Biochemist: The target is a bacterial OB-fold domain-containing protein from a Verrucomicrobiota bacterium: MKAASFAISVALWLLSPALSQAQQPVPVTEAGQHVGQDVLVHGTVENVQLQQDGNLRISFTETNQPDGFSALIVKGTGLDADPRLTFLPKHEMQLQGKVEMDGGRPEIKVTSRDQIVKPPEWQK

The starting nanobody, numbered sequentially like the target, is: QVQLVETGGGLVQPGGSLKLSCAASGSTFSIIGMGWYRQAPGKQRELVATMIFNGSTNSEDSVKGRFTISRDNAKNTVYLQMNSLKPEDTAVYYCNAWNYNESGKQYWGQGTQVTVSS

Computed backbone of the complex, before any changes:
């Protein structure tokens, strides 16, 4: 354990860091610094709007300018027809995904419910 | 204020079919989606099938291929065609309607009983 402790400490490190390092959310205001990276972002949802192309755009209070980060719920994934999205406005959201640029705007495409880490989903 | 009225529930044998209807009335101009939840005794209410007015749908895996959600052209009525019914589908089925643009409000019907038994 002491000299061989390095092996157990490494294993404990691998078991423990998930709580700290894997769960380090990036503010949506900084998402543009992570283009091409799969990150966990957080921000306060401003609204969810149906777009003309059928996708749903989630805007955030912290990034409500034209080139600010947004999330895009892709049409036809089933998540776009999930009424639990009605609980997002005015609440914090944590979203896992790859940050991409679309027309100068950083965004994460949402194609799976598992990408939404917060709020925890629930049904009414 | 939106009011939802479900019809079409009843008693049916396993393997049978039912078609549920939900009519929305009141301030319906802002509704973007409608659908169905169900609640069996002692269980939590669960999503069954939903759709938004652009035609996109969502459904629970256990009902895929058996249940079909559809909507009339007026967009005020949604249907749930339930085929190949199983005893496990026994529940109160609730109609649901929502709009993201109205601060995320959801509206609920009173429910209609579906009982599948021999």
């Amino acid at each position: 354990m002491k000299a061989a402790s390095f092996a157990i400490s490494v294993a404990l490190w691998l078991l423990s860091p998930a709580l700290s390092q894997a769960q380090q959310p990036v503010p949506v205001t900084e998402a543009g610094q992570h283009v091409g990276q799969d990150v966990l972002v957080h921000g306060t949802v401003e609204n969810v709007q149906l777009q003309q192309d059928g996708n749903l755009r989630i805007s955030f209070t912290e990034t409500n300018q034209p080139d600010g980060f947004s999330a895009l719920i892709v049409k036809g994934t089933g998540l776009d027809a999930d009424p639990r999205l009605t609980f997002l406005p005015k609440h914090e959201m944590q979203l896992q995904g790859k940050v991409e640029m679309d027309g100068g705007r950083p965004e994460i495409k949402v194609t799976s419910r598992d990408q939404i880490v917060k709020p925890p989903e629930w049904q009414k | 204020q939106v009011q939802l009225v479900e019809t079409g529930g009843g008693l049916v044998q396993p393997g049978g079919s039912l078609k549920l209807s939900c009519a929305a009335s009141g301030s319906t101009f802002s509704i973007i989606g409608m659908g169905w939840y169900r609640q069996a005794p002692g269980k939590q209410r669960e999503l069954v099938a939903t759709m938004i007015f652009n035609g996109s749908t969502n459904s629970e895996d256990s009902v895929k291929g058996r249940f079909t959600i559809s909507r009339d052209n007026a967009k005020n009525t949604v249907y749930l065609q339930m085929n190949s019914l199983k005893p496990e589908d026994t529940a109160v089925y609730y109609c649901n309607a929502w709009n993201y643009n109205e601060s995320g409000k959801q509206y609920w019907g009173q429910g209609t009983q579906v009982t599948v038994s021999s």

Structural biologist: Structures and outcomes here are computed rather than measured, with binding changes reflecting how a model rates each interface.

Biochemist: What does N58Y+Y100F+N101G+Q106H do to the binder?

Structural biologist: It is predicted to bind better and becomes the working design. In CDR3, F100 gives up tyrosine's hydrogen bond to target D80 but still rests against target V48, L56, L85 and T86, a largely nonpolar patch. Binder G101 gains a backbone hydrogen bond with target V48, perhaps because glycine lets the loop approach that strand. Binder H106 lies against target P83 and T86, Y58 keeps target G78, and framework E60 gains a salt bridge to target R84. No single change can take the credit.

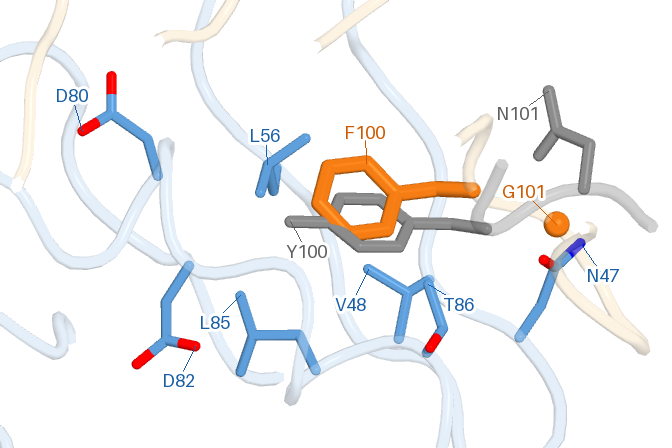
Y100F+N101G near target V48, L56 and D80, with old side chains gray, new ones orange and target residues blue. In every panel, a dashed line is a polar contact in that particular model; the text goes by what most predictions agree on, which may be fewer bonds.

Biochemist: And F100Y+G101N+E102D+H106Q?

Structural biologist: The calculation strongly disfavors it. Binder Y100 regains its bond to target D80's backbone, but N101 and D102 lose the backbone bonds to target V48 and N47. That suggests pairing with the strand matters more than the hydroxyl.

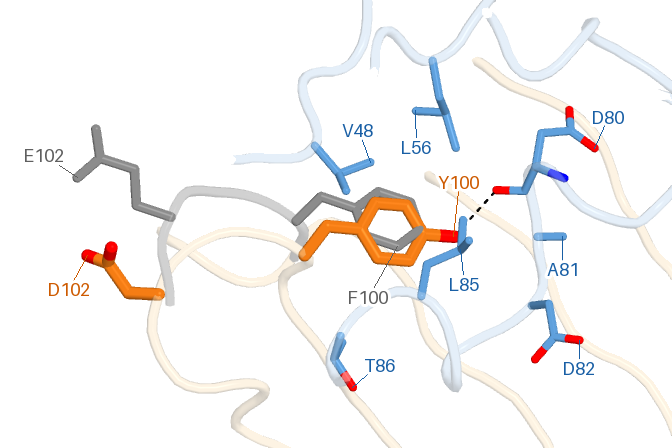
F100Y+E102D, with target V48, L56 and D80.

Biochemist: How does I52K+S56N+W98F+N99D fare?

Structural biologist: It is expected to hurt badly. In the working design, I52 and W98 both touch target A81, while S56 hydrogen-bonds to target G76 and D80. Disturbing these may be costly, but the mutant cannot be placed reliably, so its contacts are unknown.

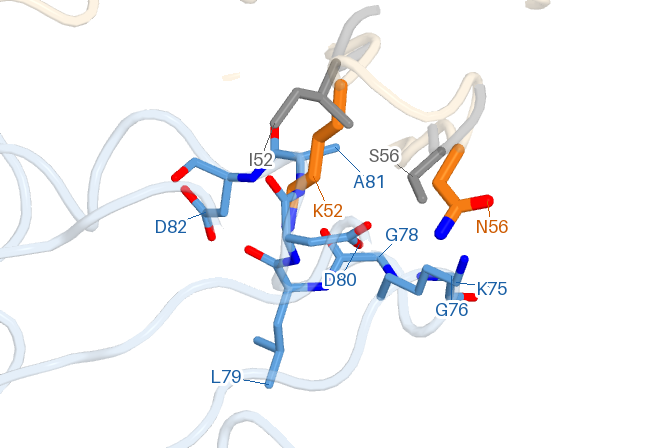
I52K+S56N laid onto the working design's pose, near target G76, D80 and A81.

Biochemist: What about Y58N+W98F+N99I+F100Y?

Structural biologist: Predicted binding is far worse. Binder W98 spans target A81, P83 and T86, whereas the smaller phenylalanine finds no lasting contact. Binder Y37 and H106 also leave target P83, and the salt bridge goes. A new hydrogen bond from binder N58 to target R113 apparently cannot compensate.

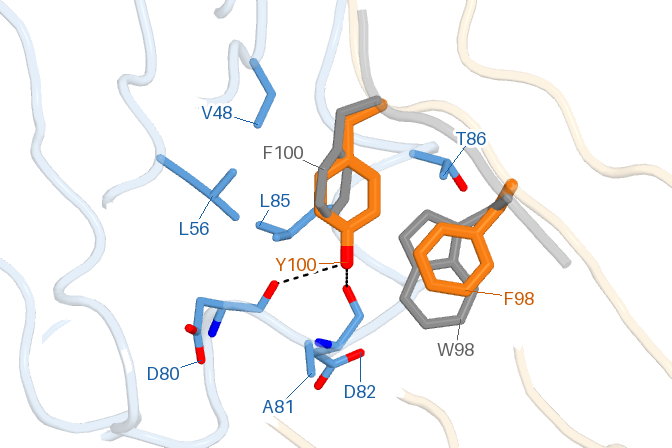
F100Y+W98F beside target V48, A81 and T86.

Biochemist: What happens with I32N+T57M+E102I?

Structural biologist: The calculation favors it, so all three changes join the working design. Binder I102 keeps the packing and backbone bond with target N47 while removing a negative charge beside target E46, plausibly easing repulsion. In CDR1, N32 settles against target L50, while binder M57 stays peripheral. Binder H106 adds contact with target F87, though F100 loses target L85.

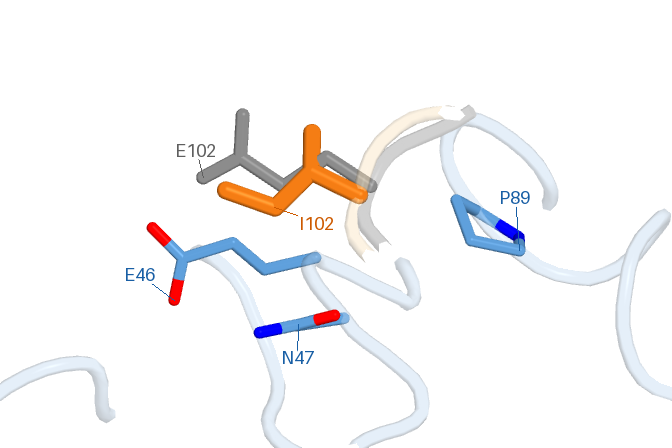
E102I beside target E46, N47 and P89.

Biochemist: From there, T50A+M51A+Y58F+F100L?

Structural biologist: This mutant is predicted to bind worse. Alanine lacks the hydroxyl that binder T50 offers to target A81's backbone, and binder L100 reaches target V48 and L56 but no longer T86. Either loss could contribute.

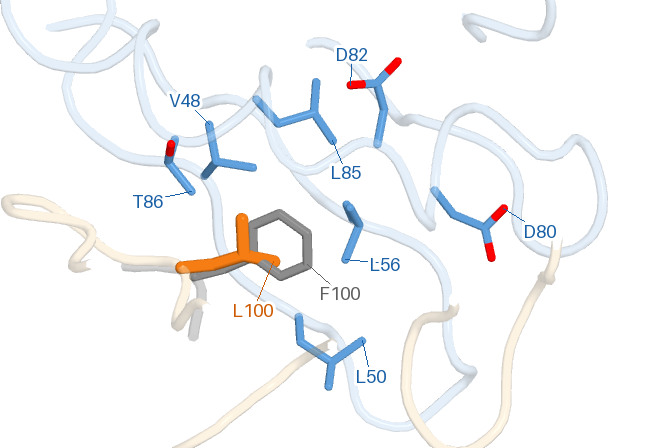
F100L among target V48, L56 and T86.

Biochemist: And S56R+Y58W+F100H?

Structural biologist: It is heavily disfavored by the calculation. There is no trustworthy placement to interpret, but arginine may crowd the spot where binder S56 meets target G76, and histidine is more polar than phenylalanine for target V48 and L56.

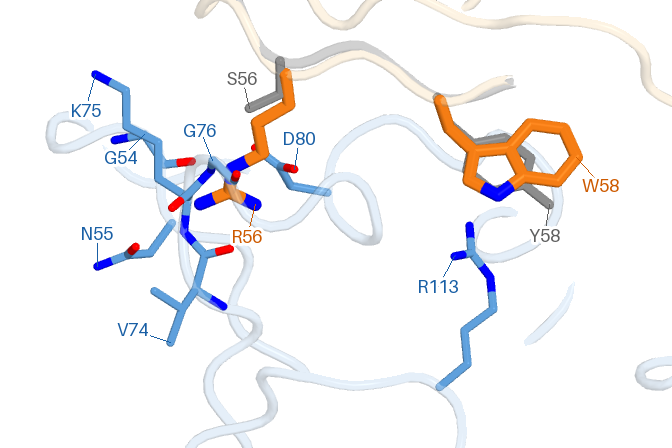
S56R+Y58W laid onto the working design's pose, near target G76, D80 and R113.

Biochemist: How about T50S+Y58F+N96S+F100L?

Structural biologist: Much weaker binding is predicted. Binder S50 retains the bond to target A81 but, lacking threonine's methyl, stops pressing on target P83. Binder L100 trades target V48 and T86 for L85, while binder N32 and W98 lose target L50 and A81, respectively. Looser packing is a likely cause.

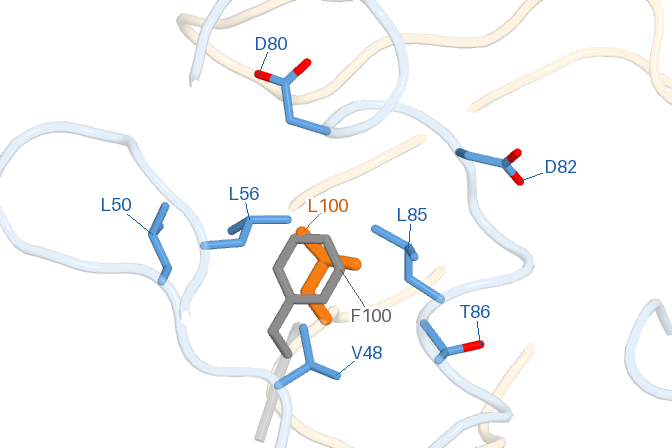
F100L with target V48, L56 and L85.

Biochemist: What comes of T50R+S56Y+M57E?

Structural biologist: It is expected to hurt greatly. Two small CDR2 residues that hydrogen-bond to the backbone at target A81 and G76 become bulky. Crowding is plausible, though the modelled complex is too uncertain to show it.

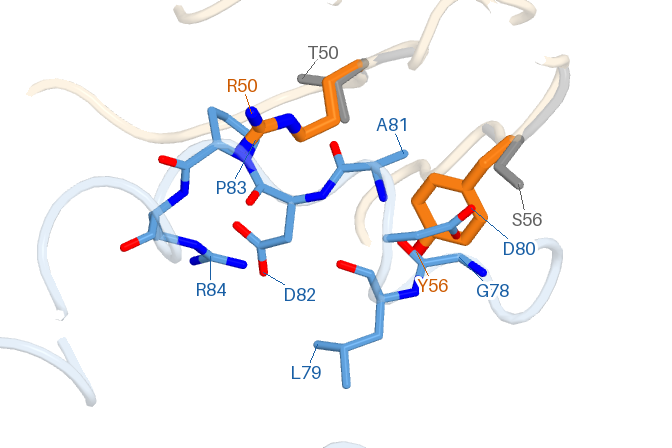
S56Y+T50R laid onto the working design's pose, near target D80, A81 and P83.

Biochemist: What if we restore starting residues with Y58N+G101N+H106Q?

Structural biologist: The calculation disfavors that. Binder Q106 still hydrogen-bonds to target T86, and G104 gains a backbone bond there. However, the backbone bonds to target V48 and N47 disappear, as does the salt bridge to target R84. This again hints that glycine suits binder position 101.

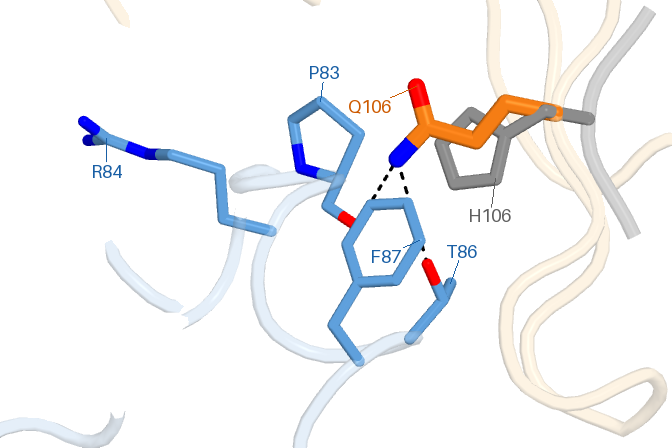
H106Q beside target P83, T86 and F87.

Biochemist: And S56G+F100L+G101L+I102F?

Structural biologist: It is predicted to bind worse. Binder G56 bonds to target D80 through its backbone but loses serine's hold on target G76. In CDR3, L100 keeps only target L56, and L101 and F102 come away from target V48 and N47. Hydrophobicity alone does not seem to secure this loop.

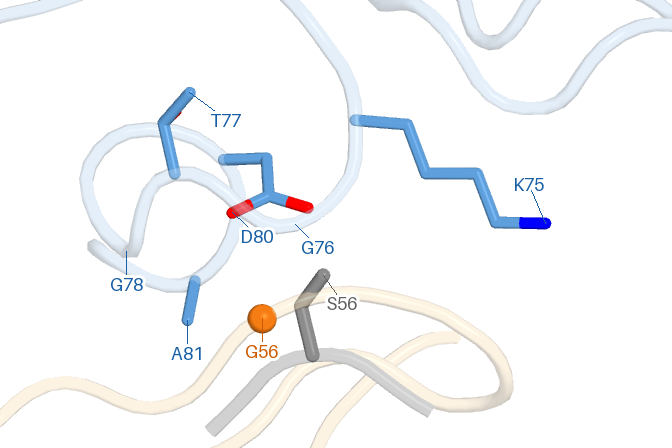
S56G near target G76 and D80.

Biochemist: Where does Y58F+F100L+G104L land?

Structural biologist: Far below the working design in predicted binding. Binder L104 gains packing against target T86 and P89, but L100 again holds only target L56, and F58 merely grazes target G78. The added contact seems a poor exchange for those lost.

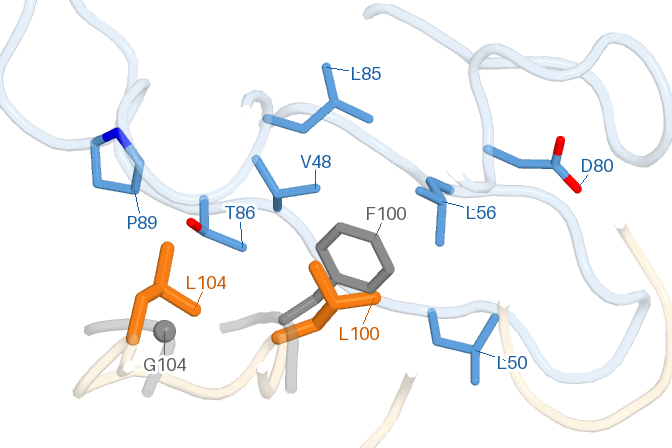
F100L+G104L with target L56, T86 and P89.

Biochemist: What does Y58A+N96Q+G101R do?

Structural biologist: A large loss of binding is expected. Binder A58 still touches target G78, and Q96 now reaches target P83. Yet both backbone bonds to target V48 and N47 vanish, along with the salt bridge. Arginine may be unable to adopt the loop shape that glycine allows.

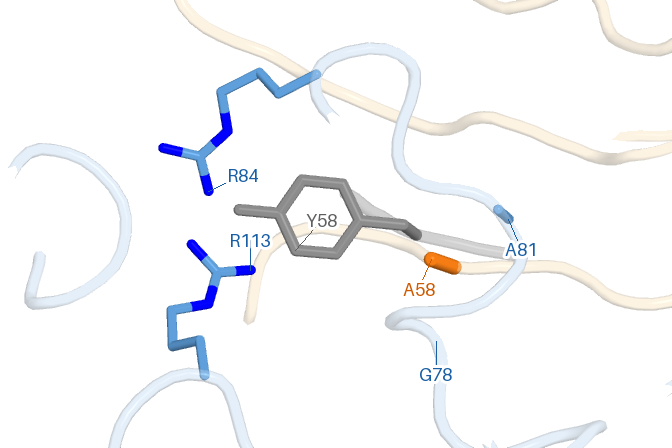
Y58A near target G78, A81 and R84.

Biochemist: How does N32F+N54F+I102F compare?

Structural biologist: It is disfavored by the calculation. Binder F32 adds contact with target L56, F102 adds target E46 while keeping the bond to target N47, and position 54 remains unengaged. Binder H106 loses target F87, but the contacts do not clearly explain the result.

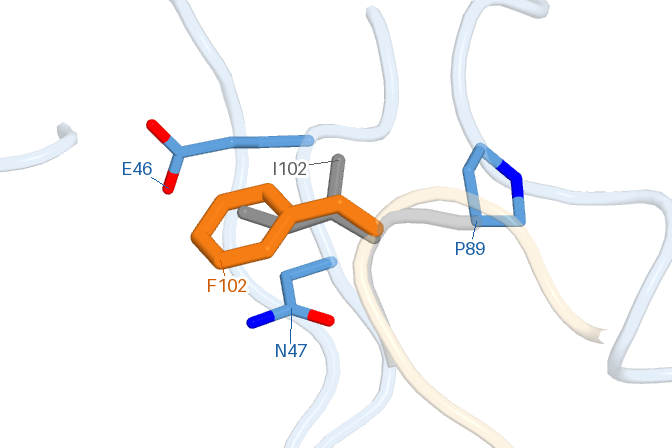
I102F beside target E46, N47 and P89.

Biochemist: And Y58T+F100A+I102V?

Structural biologist: That is expected to hurt. Binder A100 only brushes target V48, L56 and T86, and binder G101 and V102 lose their backbone bonds to the target strand. New bonds to target T86's backbone appear insufficient. The ring at binder position 100 may help position its neighbors.

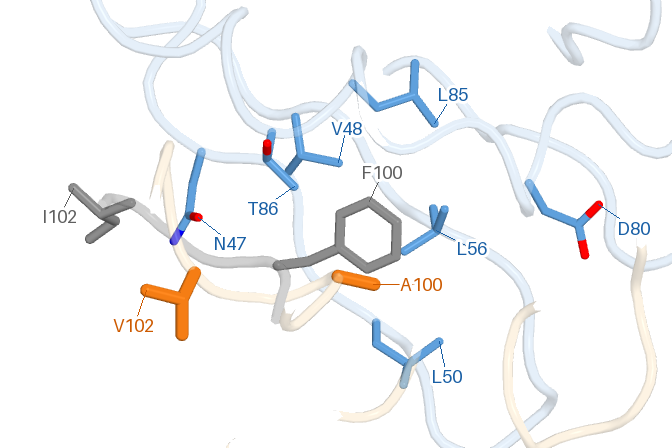
F100A+I102V with target N47, V48, L56 and T86.

Biochemist: Which design is best overall?

Structural biologist: The working design carrying I32N+T57M+N58Y+Y100F+N101G+E102I+Q106H. Its interface is confidently modelled, and it is predicted to bind far better than the start: QVQLVETGGGLVQPGGSLKLSCAASGSTFSINGMGWYRQAPGKQRELVATMIFNGSMYSEDSVKGRFTISRDNAKNTVYLQMNSLKPEDTAVYYCNAWNFGISGKHYWGQGTQVTVSS

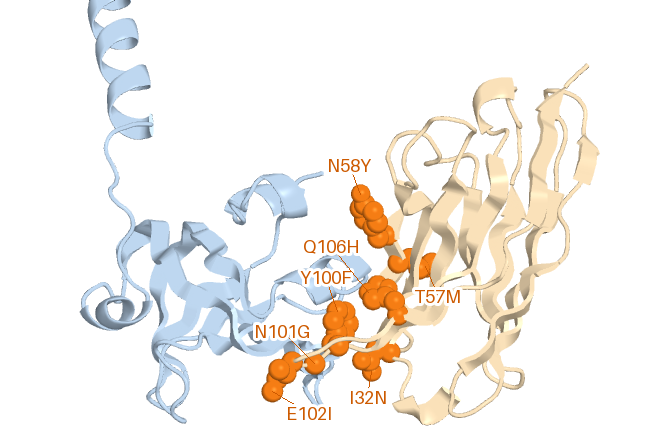
The whole final complex, with the target pale blue, the binder pale orange and side chains that differ from the start as orange spheres.

Biochemist: So what does this target want from a binder?

Structural biologist: The changes come in groups, so individual preferences are inferences. In CDR3, the predictions favor phenylalanine at 100 against target V48 and L56, glycine at 101 for backbone pairing with target V48, and uncharged isoleucine at 102 near target E46 and N47. Binder W98 and H106 cover the target helix at P83 and T86, supported by framework Y37 and L47 and by E60's salt bridge to target R84.

In CDR2, they favor small hydroxyl-bearing T50 and S56 for bonding to the target loop from G76 to A81, with binder I52 and Y58 packed alongside. They argue against bulk at binder positions 50 and 56, smaller side chains at 98 and 100, replacing glycine at 101, and negative charge at 102.